# Antibody Fv mutants against a YCII-related protein

The target was a bacterial YCII-related domain-containing protein.

Target sequence: MAYFAVRYSYSDDPRLDEIRPEHRAFLGRLAESGSLQASGPYVDVKPASALLIFRADSADEVRSLLEDDPFQQHGLVAGIDVTEWNPVIGIFADQR

Starting Fv, numbered sequentially along each chain: VH: EVQLVESGAEVKKPGSSVKVSCKASGGSFSRDPISWVRQAPGQGLEWMGRIVPAFDNIRYAQKFQGRVTITADESTSTAYMELSSLRSEDTAVYYCARTDVSIDGSALFYWGQGTTVTVSS VL: QSALTQPASVSGSLGQSVTISCTGTSSDVIFVSLLSWYQQHPGKAPNLMIYDGKRASGVSNRFSGSKSGNTASLTISGLQAEDEADYYCSSFTLGAHRVFGGGTKLTVL

This is the structural model for those sequences.
Amino acid sequence: MAYFAVRYSYSDDPRLDEIRPEHRAFLGRLAESGSLQASGPYVDVKPASALLIFRADSADEVRSLLEDDPFQQHGLVAGIDVTEWNPVIGIFADQR
Amino acid sequence: EVQLVESGAEVKKPGSSVKVSCKASGGSFSRDPISWVRQAPGQGLEWMGRIVPAFDNIRYAQKFQGRVTITADESTSTAYMELSSLRSEDTAVYYCARTDVSIDGSALFYWGQGTTVTVSS
Amino acid sequence: QSALTQPASVSGSLGQSVTISCTGTSSDVIFVSLLSWYQQHPGKAPNLMIYDGKRASGVSNRFSGSKSGNTASLTISGLQAEDEADYYCSSFTLGAHRVFGGGTKLTVL
């Protein structure tokens, strides 16, 4: 088990607002299962993007979990960057 | 087949603690969230918290924060809920309930039989 | 007060249909699509009936779930005597804390 930081970049598309409720429900399911540790949009960033923090066995597992995201299924994700992250200080380090 | 078997009924005095066990069989113990839900006599269901054993990821309802401790032992496939500083209003049936992440990561598919805890002086 | 509001009771006659509502009362309850329904007979543990609008395994097709806005509905058609029970909805707050509605007692007349 390791932590992964995901930068999730979105297309500049008005359908984001329409699909966002389904996207949030999807992330809520991952948060309930414990895989998704934190999620939130970057404030005032172009293009719109978000930080997601996962616990998983590999980066490929993280990418696989995200394939079912309604934003991806509607072609609204412009980029996904998955990087292994080592929380050495703070609440994520304390929960290890 | 997935089953959840809880420990037996308990009678406790105010100010003491109770620890209820929930032994799971079948399914993936480590990856499925296990929730604790209580029900006071004549009342509704009240979520207390949950654990995901594989991640040691625990959430507590704000009402019980500081009084409840949820743990899991993967070697015995058993989850525990300990409630401290018991009061008469803690008299309830305590259920454990488990998701099935292979079907859906959020719904409570499997329920224990419930453990009656009576707090009286 | 629960963030999910249900009527305290509903009733219907044998063979008829009833609908039980579950309404989010807080802006923090945004996971209506993660809403699930549970049936509880007296003295027994709850049973999952509906999750994300889908029937759980072994649940009669007389039970269906739907949603509109911040309200989810459980509809039971062809009411039978054994449908008399308590019904709870459940979903999540933004902090991923589970909440239950207050429960609805269904009486079959």

All structures and binding effects here were predicted from computer-generated interfaces, not measured.

## VH F55Y and VL F92H

In the starting design, the first reference, VH F55 in CDR-H2 lay against target M1, G34, S35 and R55, while VL F92 in CDR-L3 touched target E32. Mutating both left predicted binding about the same. The new rings kept those contacts, suggesting that they filled similar roles, and a salt bridge appeared between VL D28 and target R24. Neither mutation was kept.

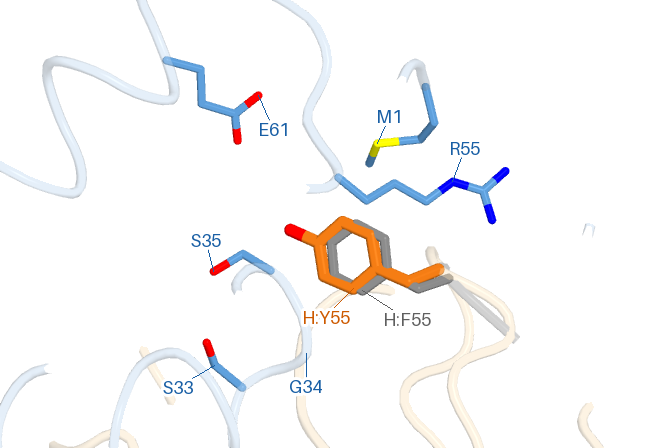
VH F55Y near target M1, G34, S35 and R55, with the old side chain gray, the new one orange and target residues blue. Each close-up shows one of several predicted models, with close polar atoms joined by dashes; some don't hold up in repeat predictions, and the text doesn't count them.

## VL S33L and VL F92L

VL S33 in CDR-L1 only grazed A25 and R29 on a target helix, and VL F92 met E32 further along it. This mutant was a far better predicted binder and became the reference.

VL L33 rested against target P21 and A25 and made a backbone hydrogen bond to R29, while VL L92 still touched E32. Target R24 gained a salt bridge with VL D28 and a contact with VL L94. The leucines may have let the light chain fit the helix better, though this mutant could not separate their effects.

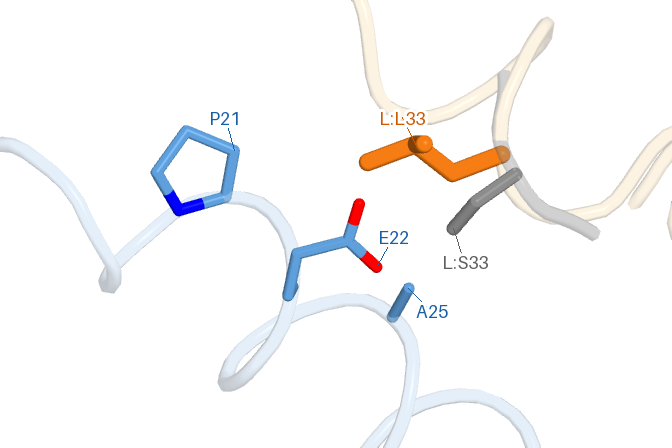
VL S33L beside target P21, E22 and A25.

## VH A54L and VH N57D

In CDR-H2, VH A54 hardly reached target M1, and VH N57 only brushed target G34 and Q37. The mutations were predicted to strengthen binding, and both were carried forward. VH L54 now leaned on M1, and VH D57 hydrogen-bonded to Q37 on a target strand. Either could have helped: leucine suits a greasy methionine, and a carboxylate readily accepts a hydrogen bond from glutamine.

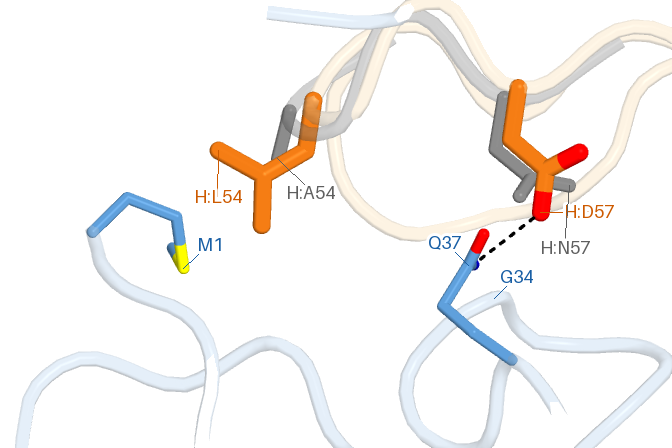
VH A54L and VH N57D with target M1, G34 and Q37.

## VH R59Y and VH S106L

VH R59 made only glancing contact with target Q37, as did VH S106 in CDR-H3 with target R29. Predicted binding fell sharply, so the reference stood.

VH Y59 skimmed target A31, VH L106 pressed against target R29 and E32, and VL R98 gained a salt bridge to E32. However, VH R50 lost its hydrogen bonds to the backbone of A31 and E32, and VH P33 lost contact with E32. The new side chains probably disturbed a polar arrangement worth more than the contacts they added.

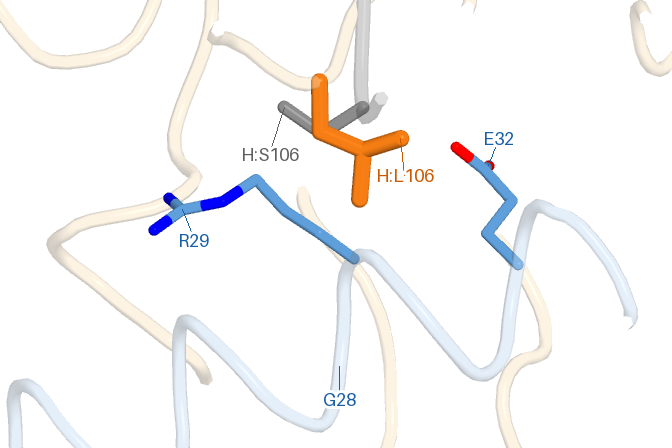
VH S106L next to target G28, R29 and E32.

## VH R31K and VL L34V

VH R31 in CDR-H1 formed a salt bridge with target E61, and VL L34 sat against target A25 and R29. The mutant was a poorer predicted binder and was set aside. VL V34 kept both contacts, but VH K31 lost the bridge, and VH R50 lay less closely against target E32. Both replacements preserved chemical character while shortening the side chain, so reach may have mattered.

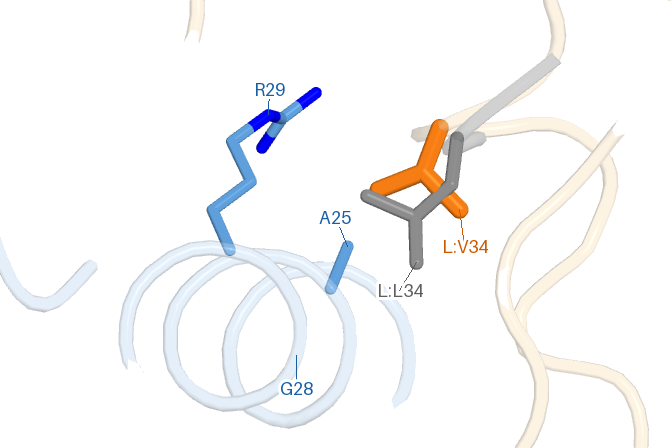
VL L34V facing target A25, G28 and R29.

## VH D104G and VL L33G

VH D104 formed a salt bridge with target R29, while VL L33 covered target P21, E22 and A25. Removing both side chains made little difference to predicted binding, and the reference stayed.

The bridge and the leucine's contacts disappeared, but VL G33 retained the backbone hydrogen bond to R29. Neighbors may have compensated: VL V32 reached target P21, VL L34 reached G28 and VH S106 reached E32.

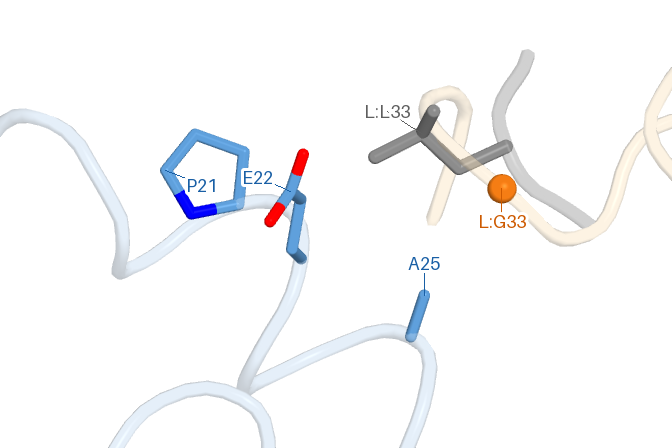
VL L33G beside target P21, E22 and A25.

## VH F55Y and VH G105A

VH F55 still lay against target M1, G34, S35 and R55, whereas VH G105 scarcely met target R29 and E32. Predicted binding improved, making this mutant the reference.

VH Y55 kept the phenylalanine's contacts, VH A105 settled against R29 and E32, and VH V101 gained contact with target S33. Since F55Y had brought no gain in its earlier pairing, the alanine's methyl group filling a small gap seemed the likelier cause, although it was never tested alone.

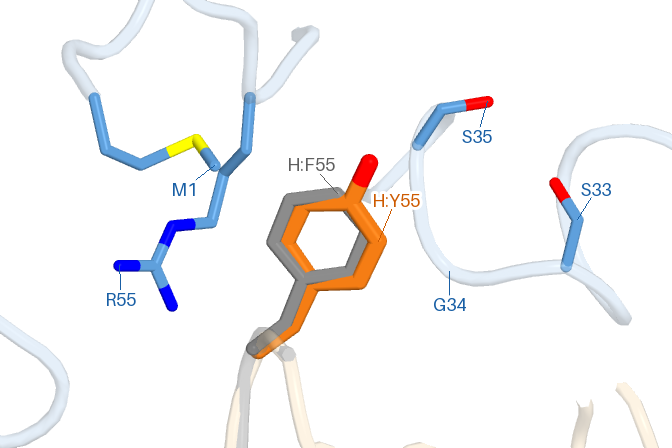
VH F55Y among target M1, S33, G34, S35 and R55.

## VL L92Y and VL L94D

These CDR-L3 leucines touched charged target residues, VL L92 meeting E32 and VL L94 meeting R24. Replacing them was predicted to weaken binding greatly, and both leucines stayed.

VL Y92 added a hydrogen bond to E32, but VL D94 had no stable contact with the target, despite carrying the opposite charge to R24. Charged side chains also have hydrocarbon stems, and leucine may have suited those better than the polar replacements did.

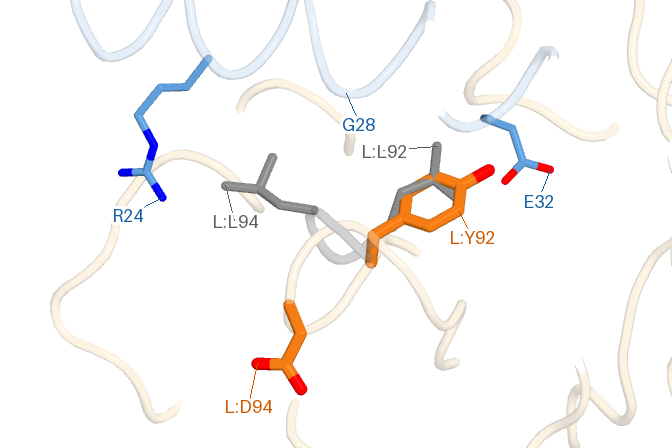
VL L92Y and VL L94D with target R24, G28 and E32.

## VH Y55Q and VH D57Y

VH Y55 spanned target M1, G34, S35 and R55, and VH D57 hydrogen-bonded to target Q37. A much poorer predicted binder resulted, leaving the reference in place.

VH Q55 kept its backbone hydrogen bond to R55 but otherwise rested only on M1 and G34. VH Y57 touched G34 without bonding to Q37, and VH R50 lost its hydrogen bond to the target A31 backbone. Losing a flat ring at one position, a compact polar group at the other, or both could explain the drop.

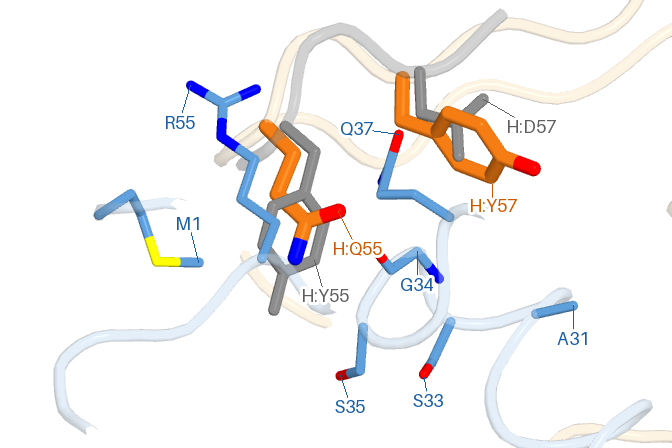
VH Y55Q and VH D57Y near target M1, G34, S35, Q37 and R55.

## VL I30F and VL G95S

VL I30 lay against target R24 and A25, while VL G95 had no consistent partner. Predicted binding was essentially unchanged, and neither mutation was adopted. VL F30 only brushed target P21, VL S95 remained unengaged, and VL L33 picked up target E22. The isoleucine's contacts therefore appeared replaceable.

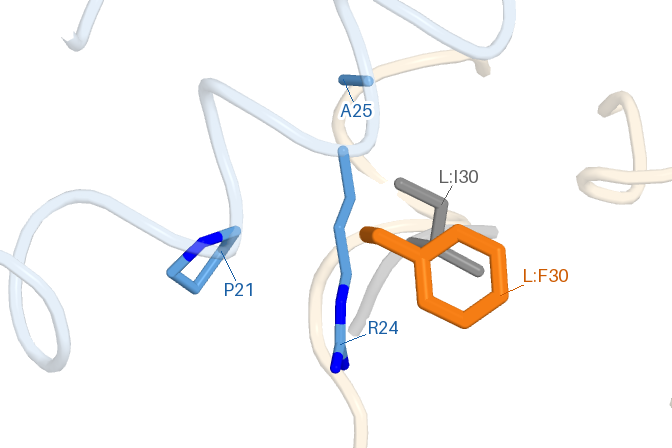
VL I30F beside target P21, R24 and A25.

## VL I30L and VL L34K

Along the target helix, VL I30 touched R24 and A25, and VL L34 touched A25 and R29. The pair of mutations severely weakened predicted binding and was dropped.

VL K34 kept its contacts but put a positive charge close to R29, and VL L30 had no lasting hold on the target. The salt bridge from VL D28 to target R24 vanished, as did the contacts of VL V29 with P21 and VH A105 with R29. Charge repulsion was a plausible cause, though I30L could also have unsettled the loop.

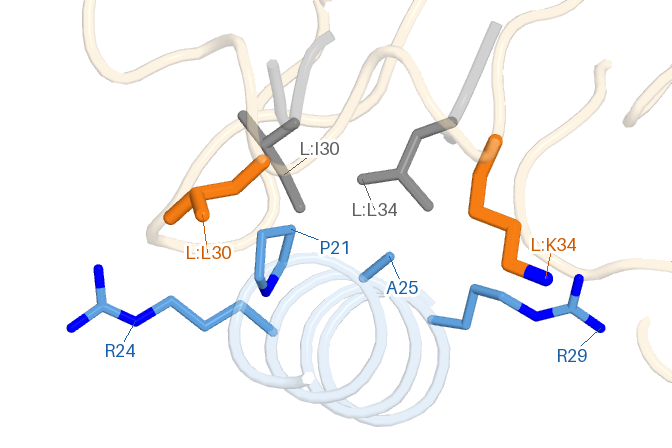
VL I30L and VL L34K with target P21, R24, A25 and R29.

## VL I30F and VL L33S

In the reference, VL I30 contacted target R24 and A25, and VL L33 contacted target P21 and A25. The mutant was predicted to bind about as well and did not replace it.

VL F30 lay against P21 and R24. VL S33 kept the backbone hydrogen bond to target R29 and added a hydrogen bond to E22, which also gained a salt bridge with VL K67. These polar contacts may have offset the lost leucine, or the earlier large gain may have owed more to VL F92L.

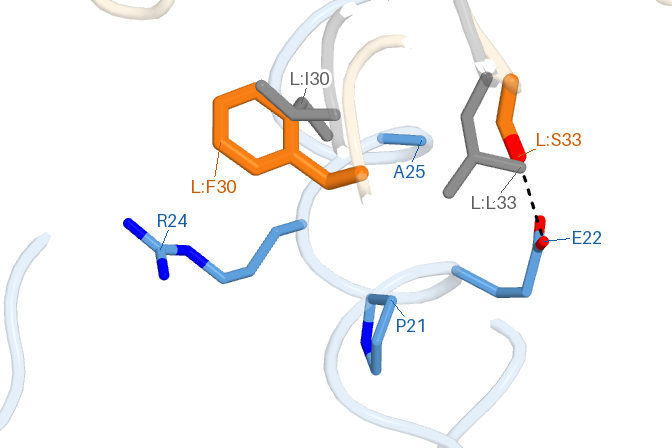
VL I30F and VL L33S near target P21, E22, R24 and A25.

## VH Y55H and VL L33Y

VH Y55 covered target M1, G34, S35 and R55, and VL L33 covered target P21 and A25. Predicted binding held roughly level, so the reference was retained. VH H55 gave up only S35, VL Y33 touched P21 and E22, and both kept their backbone hydrogen bonds. Histidine's ring apparently preserved enough contact, including the packing against target R55 that glutamine had lacked.

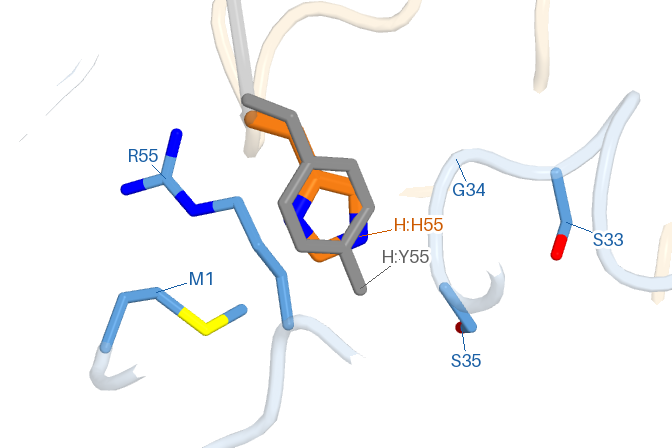
VH Y55H among target M1, G34, S35 and R55.

## VL L33I and VL L92Y

VL L33 touched target P21 and A25 and made a backbone hydrogen bond to R29, while VL L92 rested on target E32. This was a far poorer predicted binder and was not kept.

VL I33 retained P21 and A25 but lost the backbone bond, perhaps because isoleucine branches close to the main chain. VL Y92 again hydrogen-bonded to E32, and VL L94 lost target R24. Both mutants carrying L92Y lost that contact and fared badly, which cast suspicion on the tyrosine without isolating it.

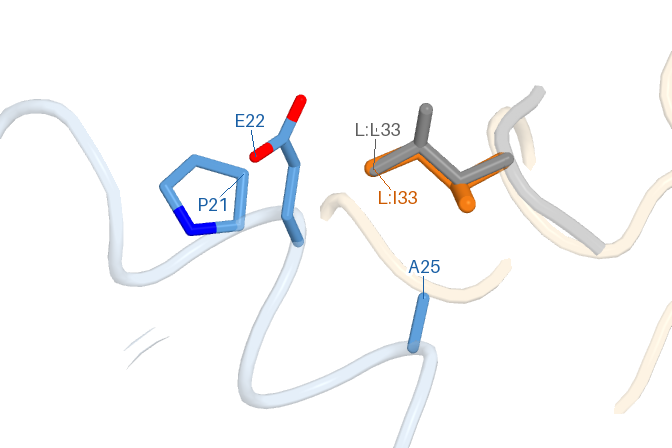
VL L33I beside target P21, E22 and A25.

## VH A105D and VH S106E

VH A105 sat against target R29 and E32, with VH S106 at the fringe of R29. The two acidic replacements were predicted to weaken binding and were discarded. Neither formed a salt bridge with R29. VH D105 touched R29 but lost E32, VH E106 stayed peripheral, and VH V101 lost target S33. Extra negative charge probably sat poorly between VH D104 and target E32.

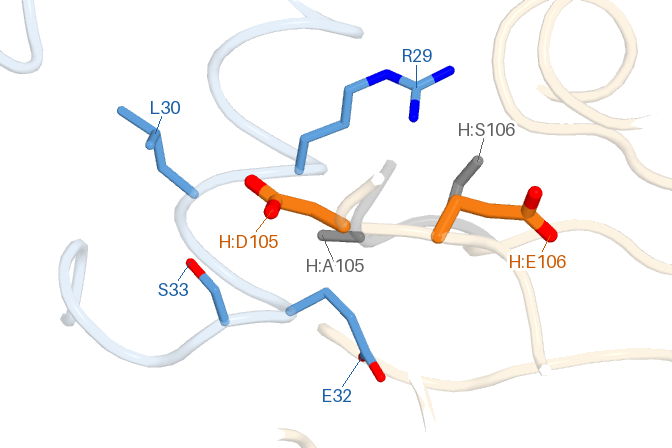
VH A105D and VH S106E with target R29, E32 and S33.

## The final reference and what the predictions favored

The best design overall carried VH A54L, F55Y, N57D and G105A with VL S33L and F92L. It was a far better predicted binder than the start, with a confidently modelled interface.

Final Fv: VH: EVQLVESGAEVKKPGSSVKVSCKASGGSFSRDPISWVRQAPGQGLEWMGRIVPLYDDIRYAQKFQGRVTITADESTSTAYMELSSLRSEDTAVYYCARTDVSIDASALFYWGQGTTVTVSS VL: QSALTQPASVSGSLGQSVTISCTGTSSDVIFVLLLSWYQQHPGKAPNLMIYDGKRASGVSNRFSGSKSGNTASLTISGLQAEDEADYYCSSLTLGAHRVFGGGTKLTVL

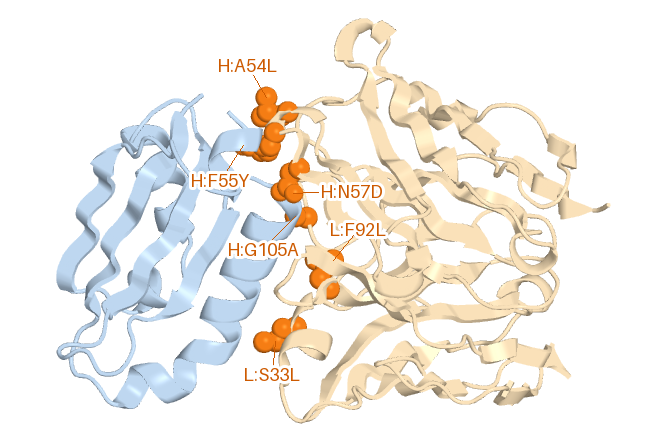
The final complex, with the target pale blue, the binder pale orange and side chains that differ from the start as orange spheres.

Along the target's helical face from P21 to S33, the predictions favored aliphatic side chains: leucine at VL 34, 92 and 94, and a small alanine at VH 105. Charged partners surrounded them, with VH R50 engaging target E32 and the adjoining backbone, VL D28 pairing with R24, and VL D52 and the apparently dispensable VH D104 pairing with R29. VL 33 accepted very different side chains in mutants that kept its backbone hydrogen bond.

On the neighboring target loops and strands, the favored combination was leucine at VH 54 against M1, an aromatic ring at VH 55 over M1, G34 and R55, and aspartate at VH 57 bonding to Q37.

Because mutations came in pairs, individual warnings remained inferences. The predictions argued against positive charge at VL 34, added acids at VH 105 and 106, tyrosine at VL 92, and changes that cost VH R50 its hydrogen bonds to the target backbone.